# Shaping a minibinder for a rice jacalin-type lectin domain

The starting design is an 84-residue minibinder that rests a strand and a helix against its target, a jacalin-type lectin domain-containing protein from Oryza.

Target sequence: MATTLAKVGPFGAGGTPVDIDHTLPPDHLKSIKIWYDEDGINGLKFSYLHAANKRKLTTTRVWGDDSGSSDEINIEDDDDYVNKLEGRTDGRTKIKSLRITTKNNNNPDWLGDKTKEGDYFSVPVEDGQIVAFFGRTNQYINALGVYILGTPYQQSTP

Starting design: DDDDDDKKMFEKFIKEVKKKTKFDVKYDKKIDDDDFDPNQVEIDLKLKGDDDDMEKELKKFFKLLDKFHDEFSEYKEKKLKAKQ

Folding the sequences together gives this model.
């Protein structure tokens, strides 16, 4: 059973690092809340199940700022998961836009700046799951990256 | 020594990833060699080349990782049985 985390990113620049507690490795994302406005992504908060105890949930503090509009992605079904992160960055300010795709919602709306400004990035995962995030913040979300686990079979969390 | 063999198997896996994928690969080497556990290592992947390759290259990486973990588990089981 592979539990090794792959780390991809971050995409964007600026701010200072923000990360999960590595003594509690993630196994499965359960929720993601995103704050945004027409200029970009303001804040992020997420929860995940632990690899060592899949009944235990960790919820992060708000990364960045909890201002503007918000949207919440809930991974309600045991066999649902996040399989793609997309965004746009200018490499200097907050992330301009994000789209987080799950198995059960493969065409979600973009959040943030709708003008398609910034350099596009994506992490599409076919045989695995995005299970947590890391990034960089100042007031807002300056950069974002993902932790990925491969799908060693029917790895649906309870 | 057993811990040296564990690290050698992991480093061979890392070489294989570098050879067969378009990733630059780094990992945290702060893990104590005496208690080296490849399942506790985070692997930083940076894609060289076109971003369009990300999905295919990640698929390759996870297939190699699964193969490595299977081989490592078999090796550790054989070492445990040899001590009994």
């Amino acid at each position: 059973m592979a539990t090794t985390l792959a780390k991809v990113g971050p995409f964007g620049a600026g701010g200072t690092p923000v990360d999960i507690d590595h003594t509690l490795p993630p196994d499965h994302l359960k929720s993601i809340k995103i704050w945004y406005d027409e200029d970009g992504i303001n804040g992020l908060k997420f929860s995940y199940l632990h690899a060592a105890n899949k009944r235990k949930l960790t919820t992060t503090r708000v990364w960045g700022d909890d201002s503007g509009s918000s949207d919440e992605i809930n991974i309600e079904d045991d066999d649902d998961y996040v399989n793609k992160l997309e965004g746009r960055t200018d490499g200097r300010t907050k992330i301009k836009s994000l789209r987080i795709t799950t198995k059960n919602n493969n065409n979600p709306d973009w959040l943030g700046d709708k003008t398609k400004e910034g350099d596009y990035f994506s992490v599409p995962v076919e045989d695995g799951q995005i299970v947590a995030f890391f990034g960089r913040t100042n007031q807002y979300i300056n950069a974002l990256g993902v932790y990925i686990l491969g799908t060693p079979y029917q790895q649906s969390t309870p | 020594d057993d811990d040296d063999d564990d690290k050698k198997m992991f480093e061979k896996f890392i070489k294989e990833v570098k050879k067969k994928t378009k990733f630059d690969v780094k990992y945290d080497k702060k893990i104590d060699d005496d208690d080296f556990d490849p399942n506790q290592v985070e692997i930083d992947l940076k894609l060289k080349g076109d971003d369009d390759d990300m999905e295919k290259e990640l698929k390759k990486f996870f297939k190699l990782l699964d193969k490595f973990h299977d081989e490592f588990s078999e090796y550790k089981e054989k070492k445990l049985k040899a001590k009994q």

In the binder's second strand, Ile43 and Leu45 form backbone hydrogen bonds along target Leu5 to Lys7. In its second helix, Met54, Glu55, Leu58 and Phe62 cover a target surface running from Val8 and Pro124 to Ile148, Leu149 and Gly150. Binder Lys59 forms a salt bridge with target Glu126, while binder Pro38 and His69 hydrogen-bond to target Thr4.

All structures and outcomes here are computed predictions, not experimental measurements. Each candidate is made from, and compared with, the best design so far, called the parent sequence.

## D44G/F62Y

What happens with glycine in the binder's strand and tyrosine in its helix?

Prediction: The candidate underperforms badly in silico. Binder Asp44 had grazed target Lys7, and binder Phe62 had covered target Ile148 to Gly150, but now no reliable placement emerges. Glycine may loosen the strand, although either swap could contribute.

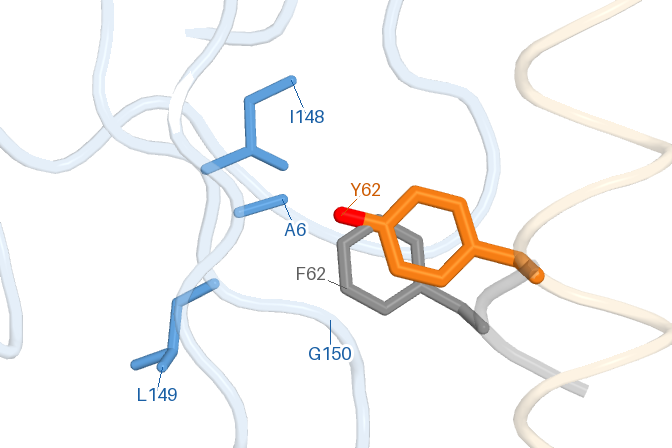
Binder swap F62Y beside target Ala6, Ile148, Leu149 and Gly150, with the old side chain gray, the new one orange and target residues blue. Only one of the repeated predictions is pictured each time, with dashes for its possible hydrogen bonds; the text counts only contacts that most of the models share.

## F62Y

How does the tyrosine fare alone?

Prediction: It is expected to hurt. The binder's ring still meets target Ile148 and Gly150 but loses Leu149, so the added hydroxyl may fit poorly on this nonpolar patch. The setback is smaller than before, suggesting that D44G added harm.

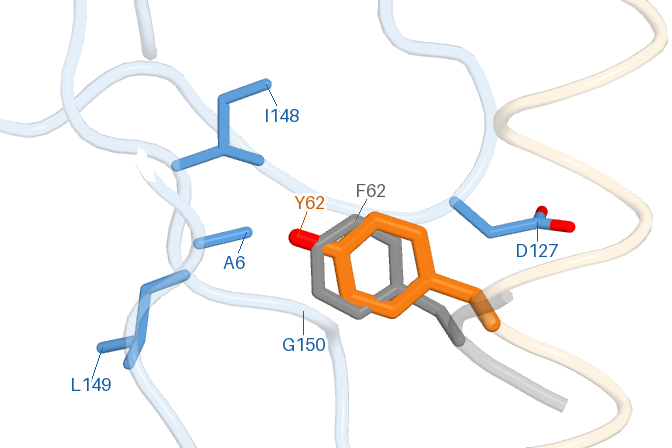
Binder swap F62Y near target Ala6, Asp127 and Ile148 to Gly150.

## D44Q

What does glutamine do at binder strand position 44?

Prediction: The swap is predicted to be harmless but brings no gain, and is not kept. Where aspartate only brushed target Lys7, glutamine lies against it and hydrogen-bonds to the backbone of target Lys7 and Gly9. Extra contacts need not make a better design.

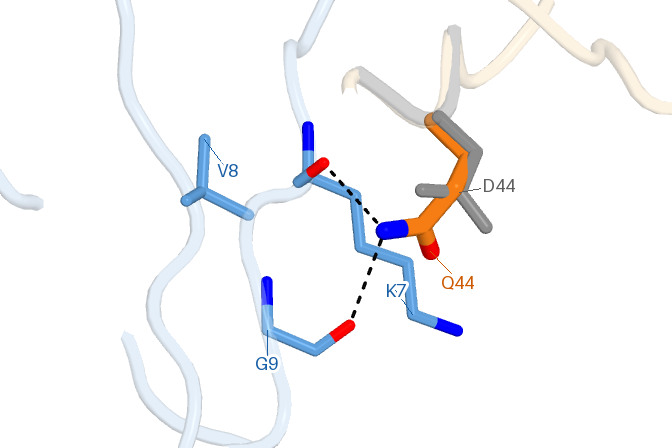
Binder swap D44Q alongside target Lys7, Val8 and Gly9.

## N39V/D44K

How do a loop valine and a strand lysine affect the binder?

Prediction: Together they are predicted to impair binding severely. Binder Asn39 had lightly touched target Met1, Thr3 and Thr4, and the candidate has no dependable pose. Binder Lys44 might repel target Lys7, but its effect cannot be separated from the valine's.

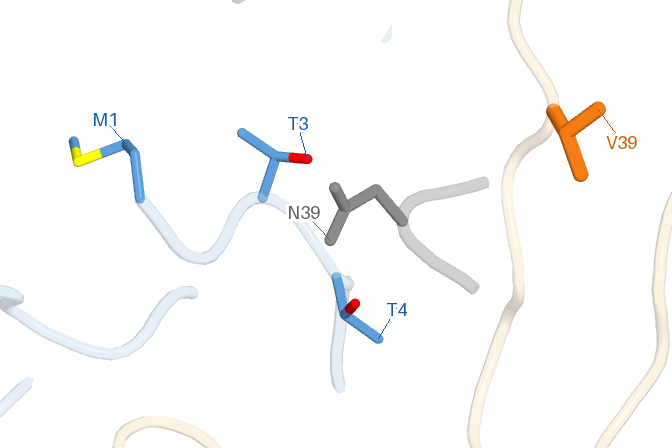
Binder swap N39V overlaid on the parent's pose, near target Met1, Thr3 and Thr4.

## P38H/K59V

What if the binder's loop proline becomes histidine and a helix lysine becomes valine?

Prediction: This pair underperforms in silico. Binder His38 lacks the proline's backbone hydrogen bond to target Thr4, and binder Val59 cannot form the salt bridge to target Glu126. The binder shifts, and its His69 also lets go of target Thr4. Losses at either end of the interface could be responsible.

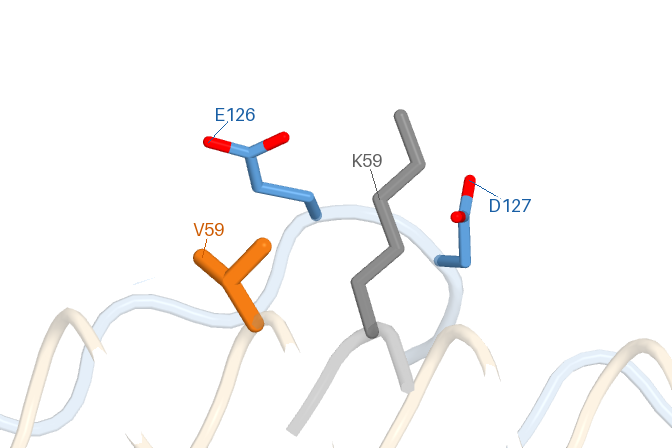
Binder swap K59V near target Glu126 and Asp127.

## I43D/D44N

What follows from placing aspartate and asparagine side by side in the binder's strand?

Prediction: The swaps are expected to hurt greatly. Binder Ile43 had rested on target Thr4 and paired with the backbone of target Leu5 and Lys7; now the binder cannot be placed with confidence. Aspartate is a poor strand former and costly to bury, making I43D the likelier cause.

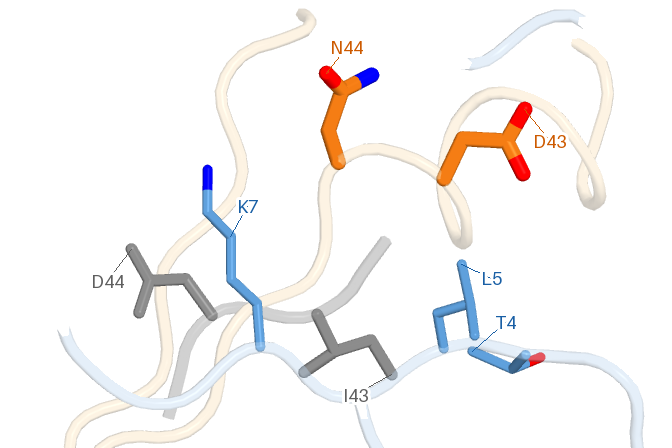
Binder swaps I43D/D44N overlaid on the parent's pose, with target Thr4, Leu5 and Lys7.

## L45T/F61V

How does the binder respond to smaller side chains at strand position 45 and helix position 61?

Prediction: The combination is predicted to be very harmful. Binder Leu45 had paired with the backbone of target Lys7, and binder Phe61 had skimmed target Ala6. No convincing pose remains, perhaps because less hydrophobic bulk supports the strand and helix.

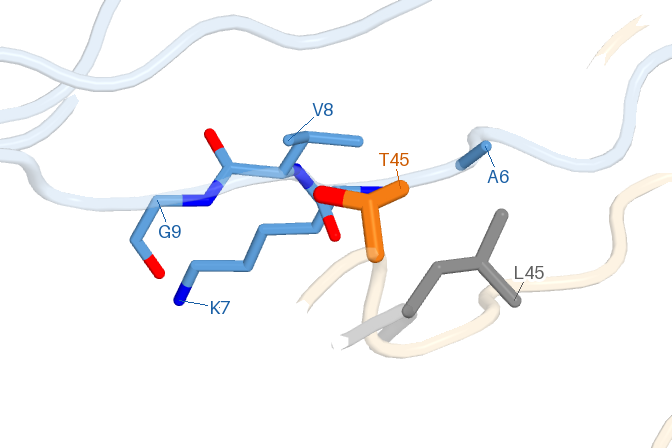
Binder swap L45T overlaid on the parent's pose, beside target Ala6 to Gly9.

## N39Q/F62Q

What comes of glutamine in both the binder's loop and its helix?

Prediction: The pair is predicted to impair binding. Binder Gln39 gains backbone hydrogen bonds with target Thr3 and Thr4, but binder Gln62 leaves the target's Ile148 patch and only grazes Val125, Asp127 and Gly128. The lost aromatic packing probably outweighs the new bonds.

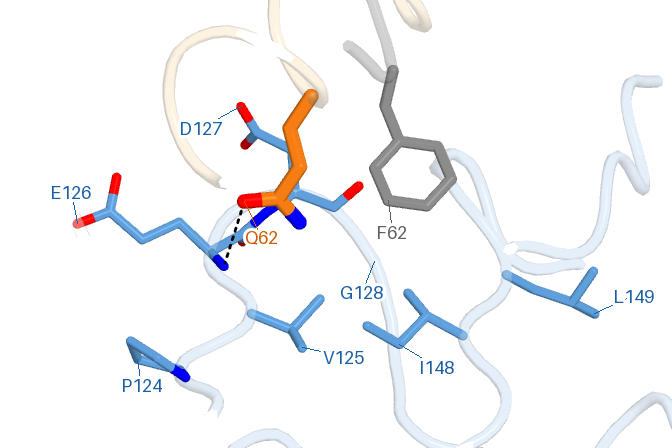
Binder swap F62Q among target Pro124 to Gly128, Ile148 and Leu149.

## I43V/F62R

What about valine in the binder's strand with arginine in its helix?

Prediction: In silico, the candidate underperforms. Binder Val43 preserves the isoleucine's contacts, whereas binder Arg62 abandons target Ile148 to Gly150 to lie against Glu126. This again points to the missing ring, though neither swap is isolated.

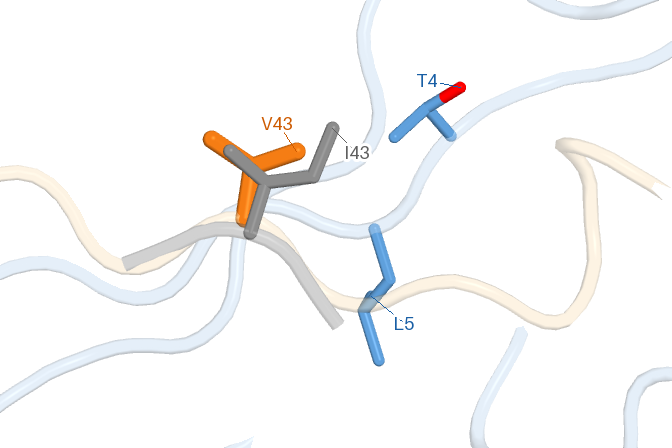
Binder swap I43V next to target Thr4 and Leu5.

## V41I/D51N

How do isoleucine at binder strand position 41 and asparagine at helix position 51 fare?

Prediction: The candidate outperforms in silico and becomes the parent sequence. Binder Ile41, like the valine, hardly reaches target Thr4 and Leu5. Binder Asp51 had only brushed target Tyr120, but the asparagine sits against target Phe121 and hydrogen-bonds to the backbone of Ser122. A neutral amide, able to donate hydrogen bonds, may suit this strand better, although V41I could share the credit.

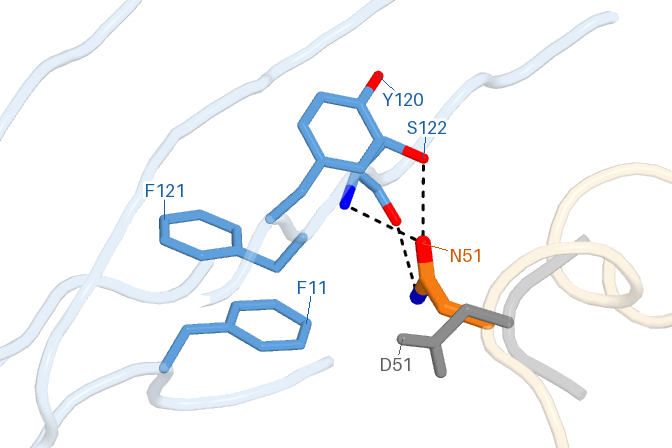
Binder swap D51N with target Phe11, Tyr120, Phe121 and Ser122.

## N39W/E55M

What do a loop tryptophan and a helix methionine do for the binder?

Prediction: They are expected to make little difference, and the parent sequence stays. Binder Trp39 keeps contact with target Ala2 and Thr3 but drops a hydrogen bond to Thr4. Binder Met55 rests on target Pro124 as glutamate did, while binder Phe61 loses its packing against target Ala6.

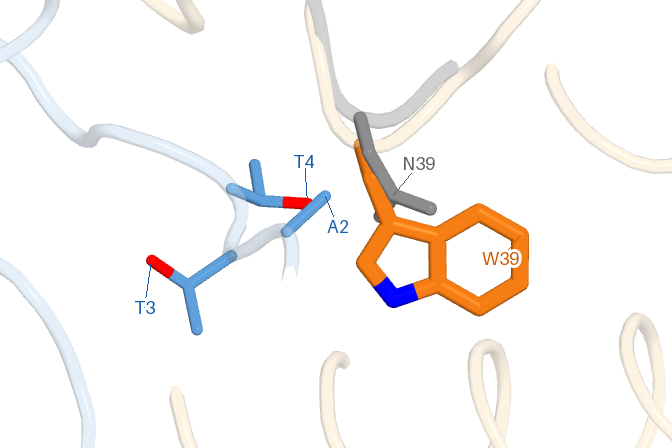
Binder swap N39W beside target Ala2, Thr3 and Thr4.

## E55K

What happens when the charge at binder helix position 55 is reversed?

Prediction: The swap is predicted to improve binding and is carried forward. Lysine keeps the contact with target Pro124 and also reaches target Glu126. Since neutral methionine brought no gain alongside N39W, attraction to this acidic residue may matter more than simply removing a negative charge.

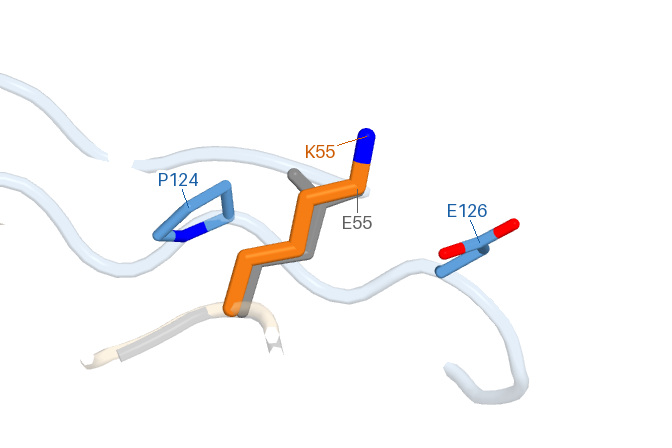
Binder swap E55K with target Pro124 and Glu126.

## E42D/N51M

How does a shorter acid in the binder's strand combine with methionine in its helix?

Prediction: The candidate performs about level in silico and is set aside. Binder Glu42 had leaned on target Leu5 and His22, hydrogen-bonding to the latter, while aspartate scarcely reaches either. Binder Met51 trades hydrogen bonds to target Ser122 for packing and still meets Phe121, so those bonds appear replaceable.

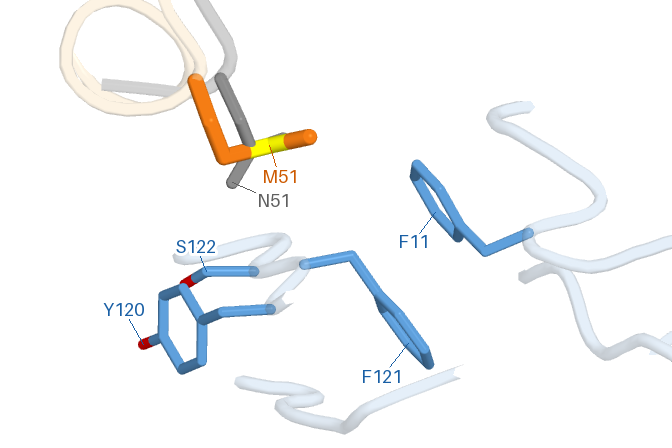
Binder swap N51M near target Phe11 and Tyr120 to Ser122.

## D44S/F62Y

What results from serine in the binder's strand and tyrosine in its helix?

Prediction: These swaps are expected to hurt substantially. Binder Ser44, like the aspartate, only skims target Lys7. Binder Tyr62 hydrogen-bonds to the backbone of target Ile148 but loses Ala6 and Leu149, while binder Lys55 gains a salt bridge to target Glu126. Poorer ring packing may contribute, but the contacts do not explain so large a drop.

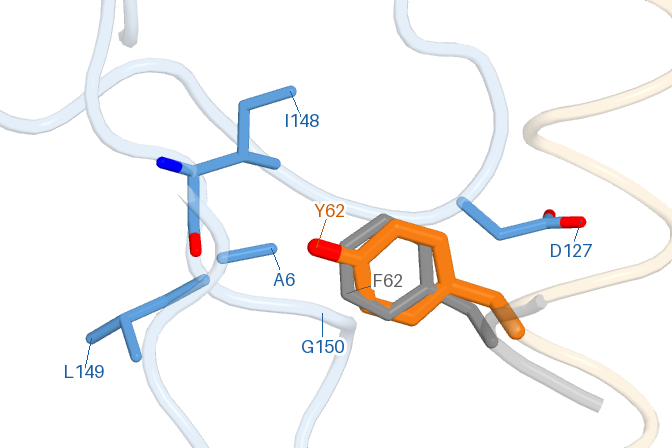
Binder swap F62Y amid target Ala6, Asp127 and Ile148 to Gly150.

## N39S/F61Y

What if serine goes into the binder's loop and tyrosine into helix position 61?

Prediction: The pair is predicted to be helpful, and both swaps join the parent sequence. Binder Ser39 gives up packing against target Ala2 and a backbone hydrogen bond to Thr3, while binder Tyr61 stays on target Ala6.

Elsewhere, binder Glu42 gains a salt bridge to target Lys7, and binder Ile43 and Asp44 settle against target Ala6 and Lys7, respectively. Binder Glu42, Leu58 and Phe62 each lose some packing. The benefit may come from a better seated strand, with neither swap clearly responsible.

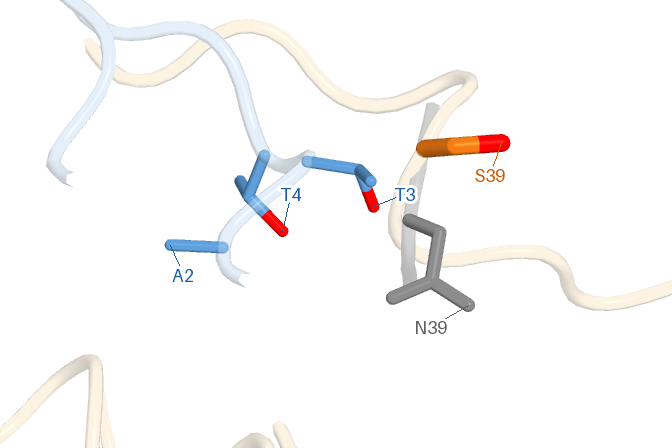
Binder swap N39S by target Ala2, Thr3 and Thr4.

## L45A

What is the effect of trimming binder Leu45 to alanine?

Prediction: This single swap is predicted to impair binding sharply. The leucine had nestled against target Ala6 and Val8 and paired with the backbone of Lys7. With alanine the binder shifts, pairing instead with target Leu57 and losing the strand contacts just gained. The larger side chain probably helps hold the strand in place.

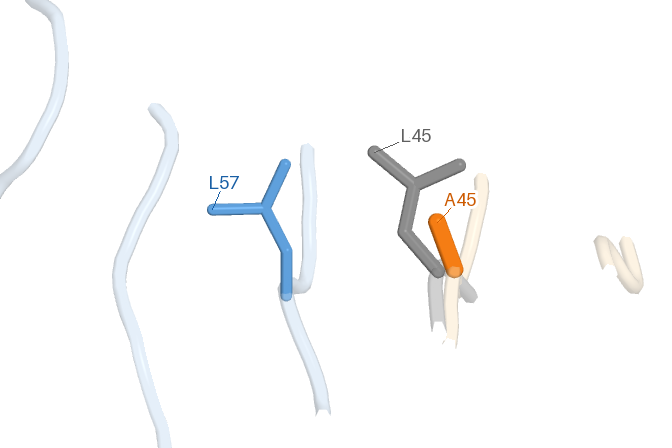
Binder swap L45A near target Leu57, with the parent overlaid on the candidate's pose.

## I41P/E42D

How does the binder's strand take proline followed by aspartate?

Prediction: The candidate underperforms by a wide margin in silico. Binder Asp42 keeps the hydrogen bond to target His22 but loses Lys7 and Tyr147. Binder position 41 remains peripheral, yet binder Pro38 and His69 lose contacts with target Thr4. Because E42D was tolerated alongside N51M, strand distortion by proline is a plausible cause, though the lost salt bridge may also count.

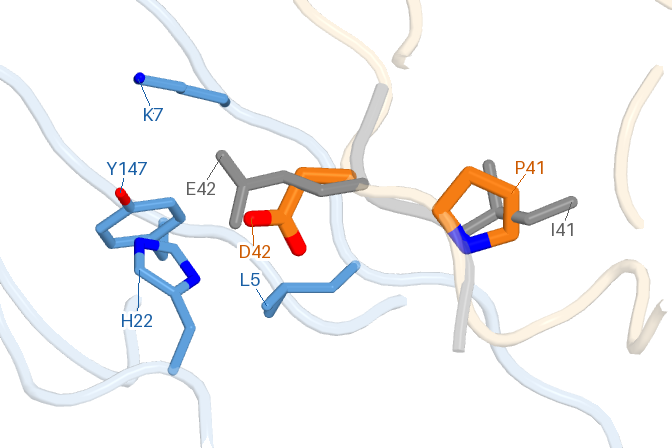
Binder swaps I41P/E42D with target Leu5, Lys7, His22 and Tyr147.

## L45Y/F62Y

What happens with tyrosines at binder positions 45 and 62?

Prediction: Predicted binding is about unchanged, and the parent sequence is retained. The pose, however, is different. Binder Tyr45 leaves target Ala6 to Val8 to pair with Leu57, and binder Tyr62 moves from the target's Ile148 patch to Lys30, Ser31 and Asn74 to Glu76. The tie therefore says little about tyrosine at the original site.

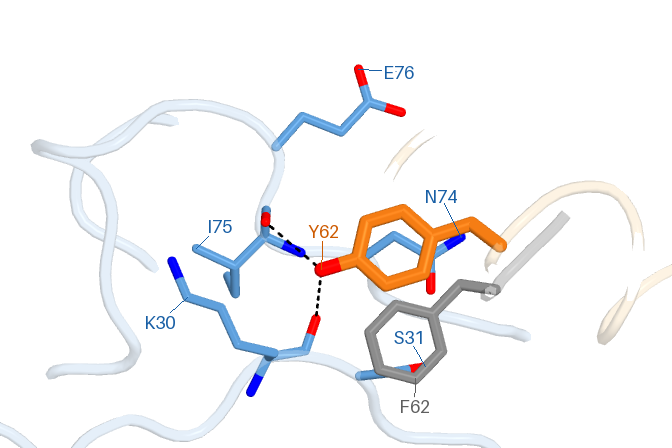
Binder swap F62Y near target Lys30, Ser31 and Asn74 to Glu76, with the parent overlaid on the candidate's pose.

## The final design: N39S/V41I/D51N/E55K/F61Y

The best design overall far outperforms the start in silico, and its interface is predicted with confidence.

Final sequence: DDDDDDKKMFEKFIKEVKKKTKFDVKYDKKIDDDDFDPSQIEIDLKLKGDNDDMKKELKKYFKLLDKFHDEFSEYKEKKLKAKQ

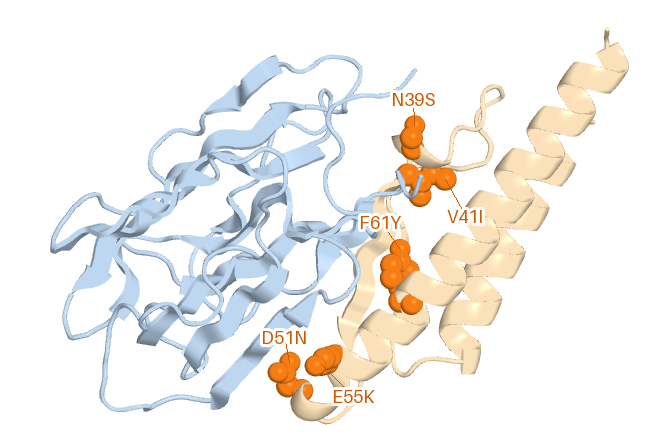
The whole final complex, with the target pale blue, the binder pale orange and side chains that differ from the start as orange spheres.

## What this target wants from a binder

The predictions favor a binder strand paired with target Leu5 to Lys7, with hydrophobic Ile43 and Leu45 covering target Thr4, Ala6 and Val8. Binder Glu42 adds contacts to target Lys7 and His22, while binder Pro38 and His69 hold target Thr4.

Along the binder's helix, they favor Phe62 on the target's Ile148 patch, an aromatic ring at position 61 over target Ala6, and lysines at 55 and 59 facing target Glu126. An uncharged residue at binder position 51 appears to suit target Phe121 and Ser122. Binder Met54 covers target Val8 and Pro124 but is never varied.

At this site, the predictions argue against shrinking binder Leu45 or replacing Phe62 with tyrosine, glutamine or arginine. Proline at binder position 41, aspartate at 43, and glycine, lysine, asparagine or serine at 44 also look risky. Except for L45A and F62Y, these warnings rest on paired swaps.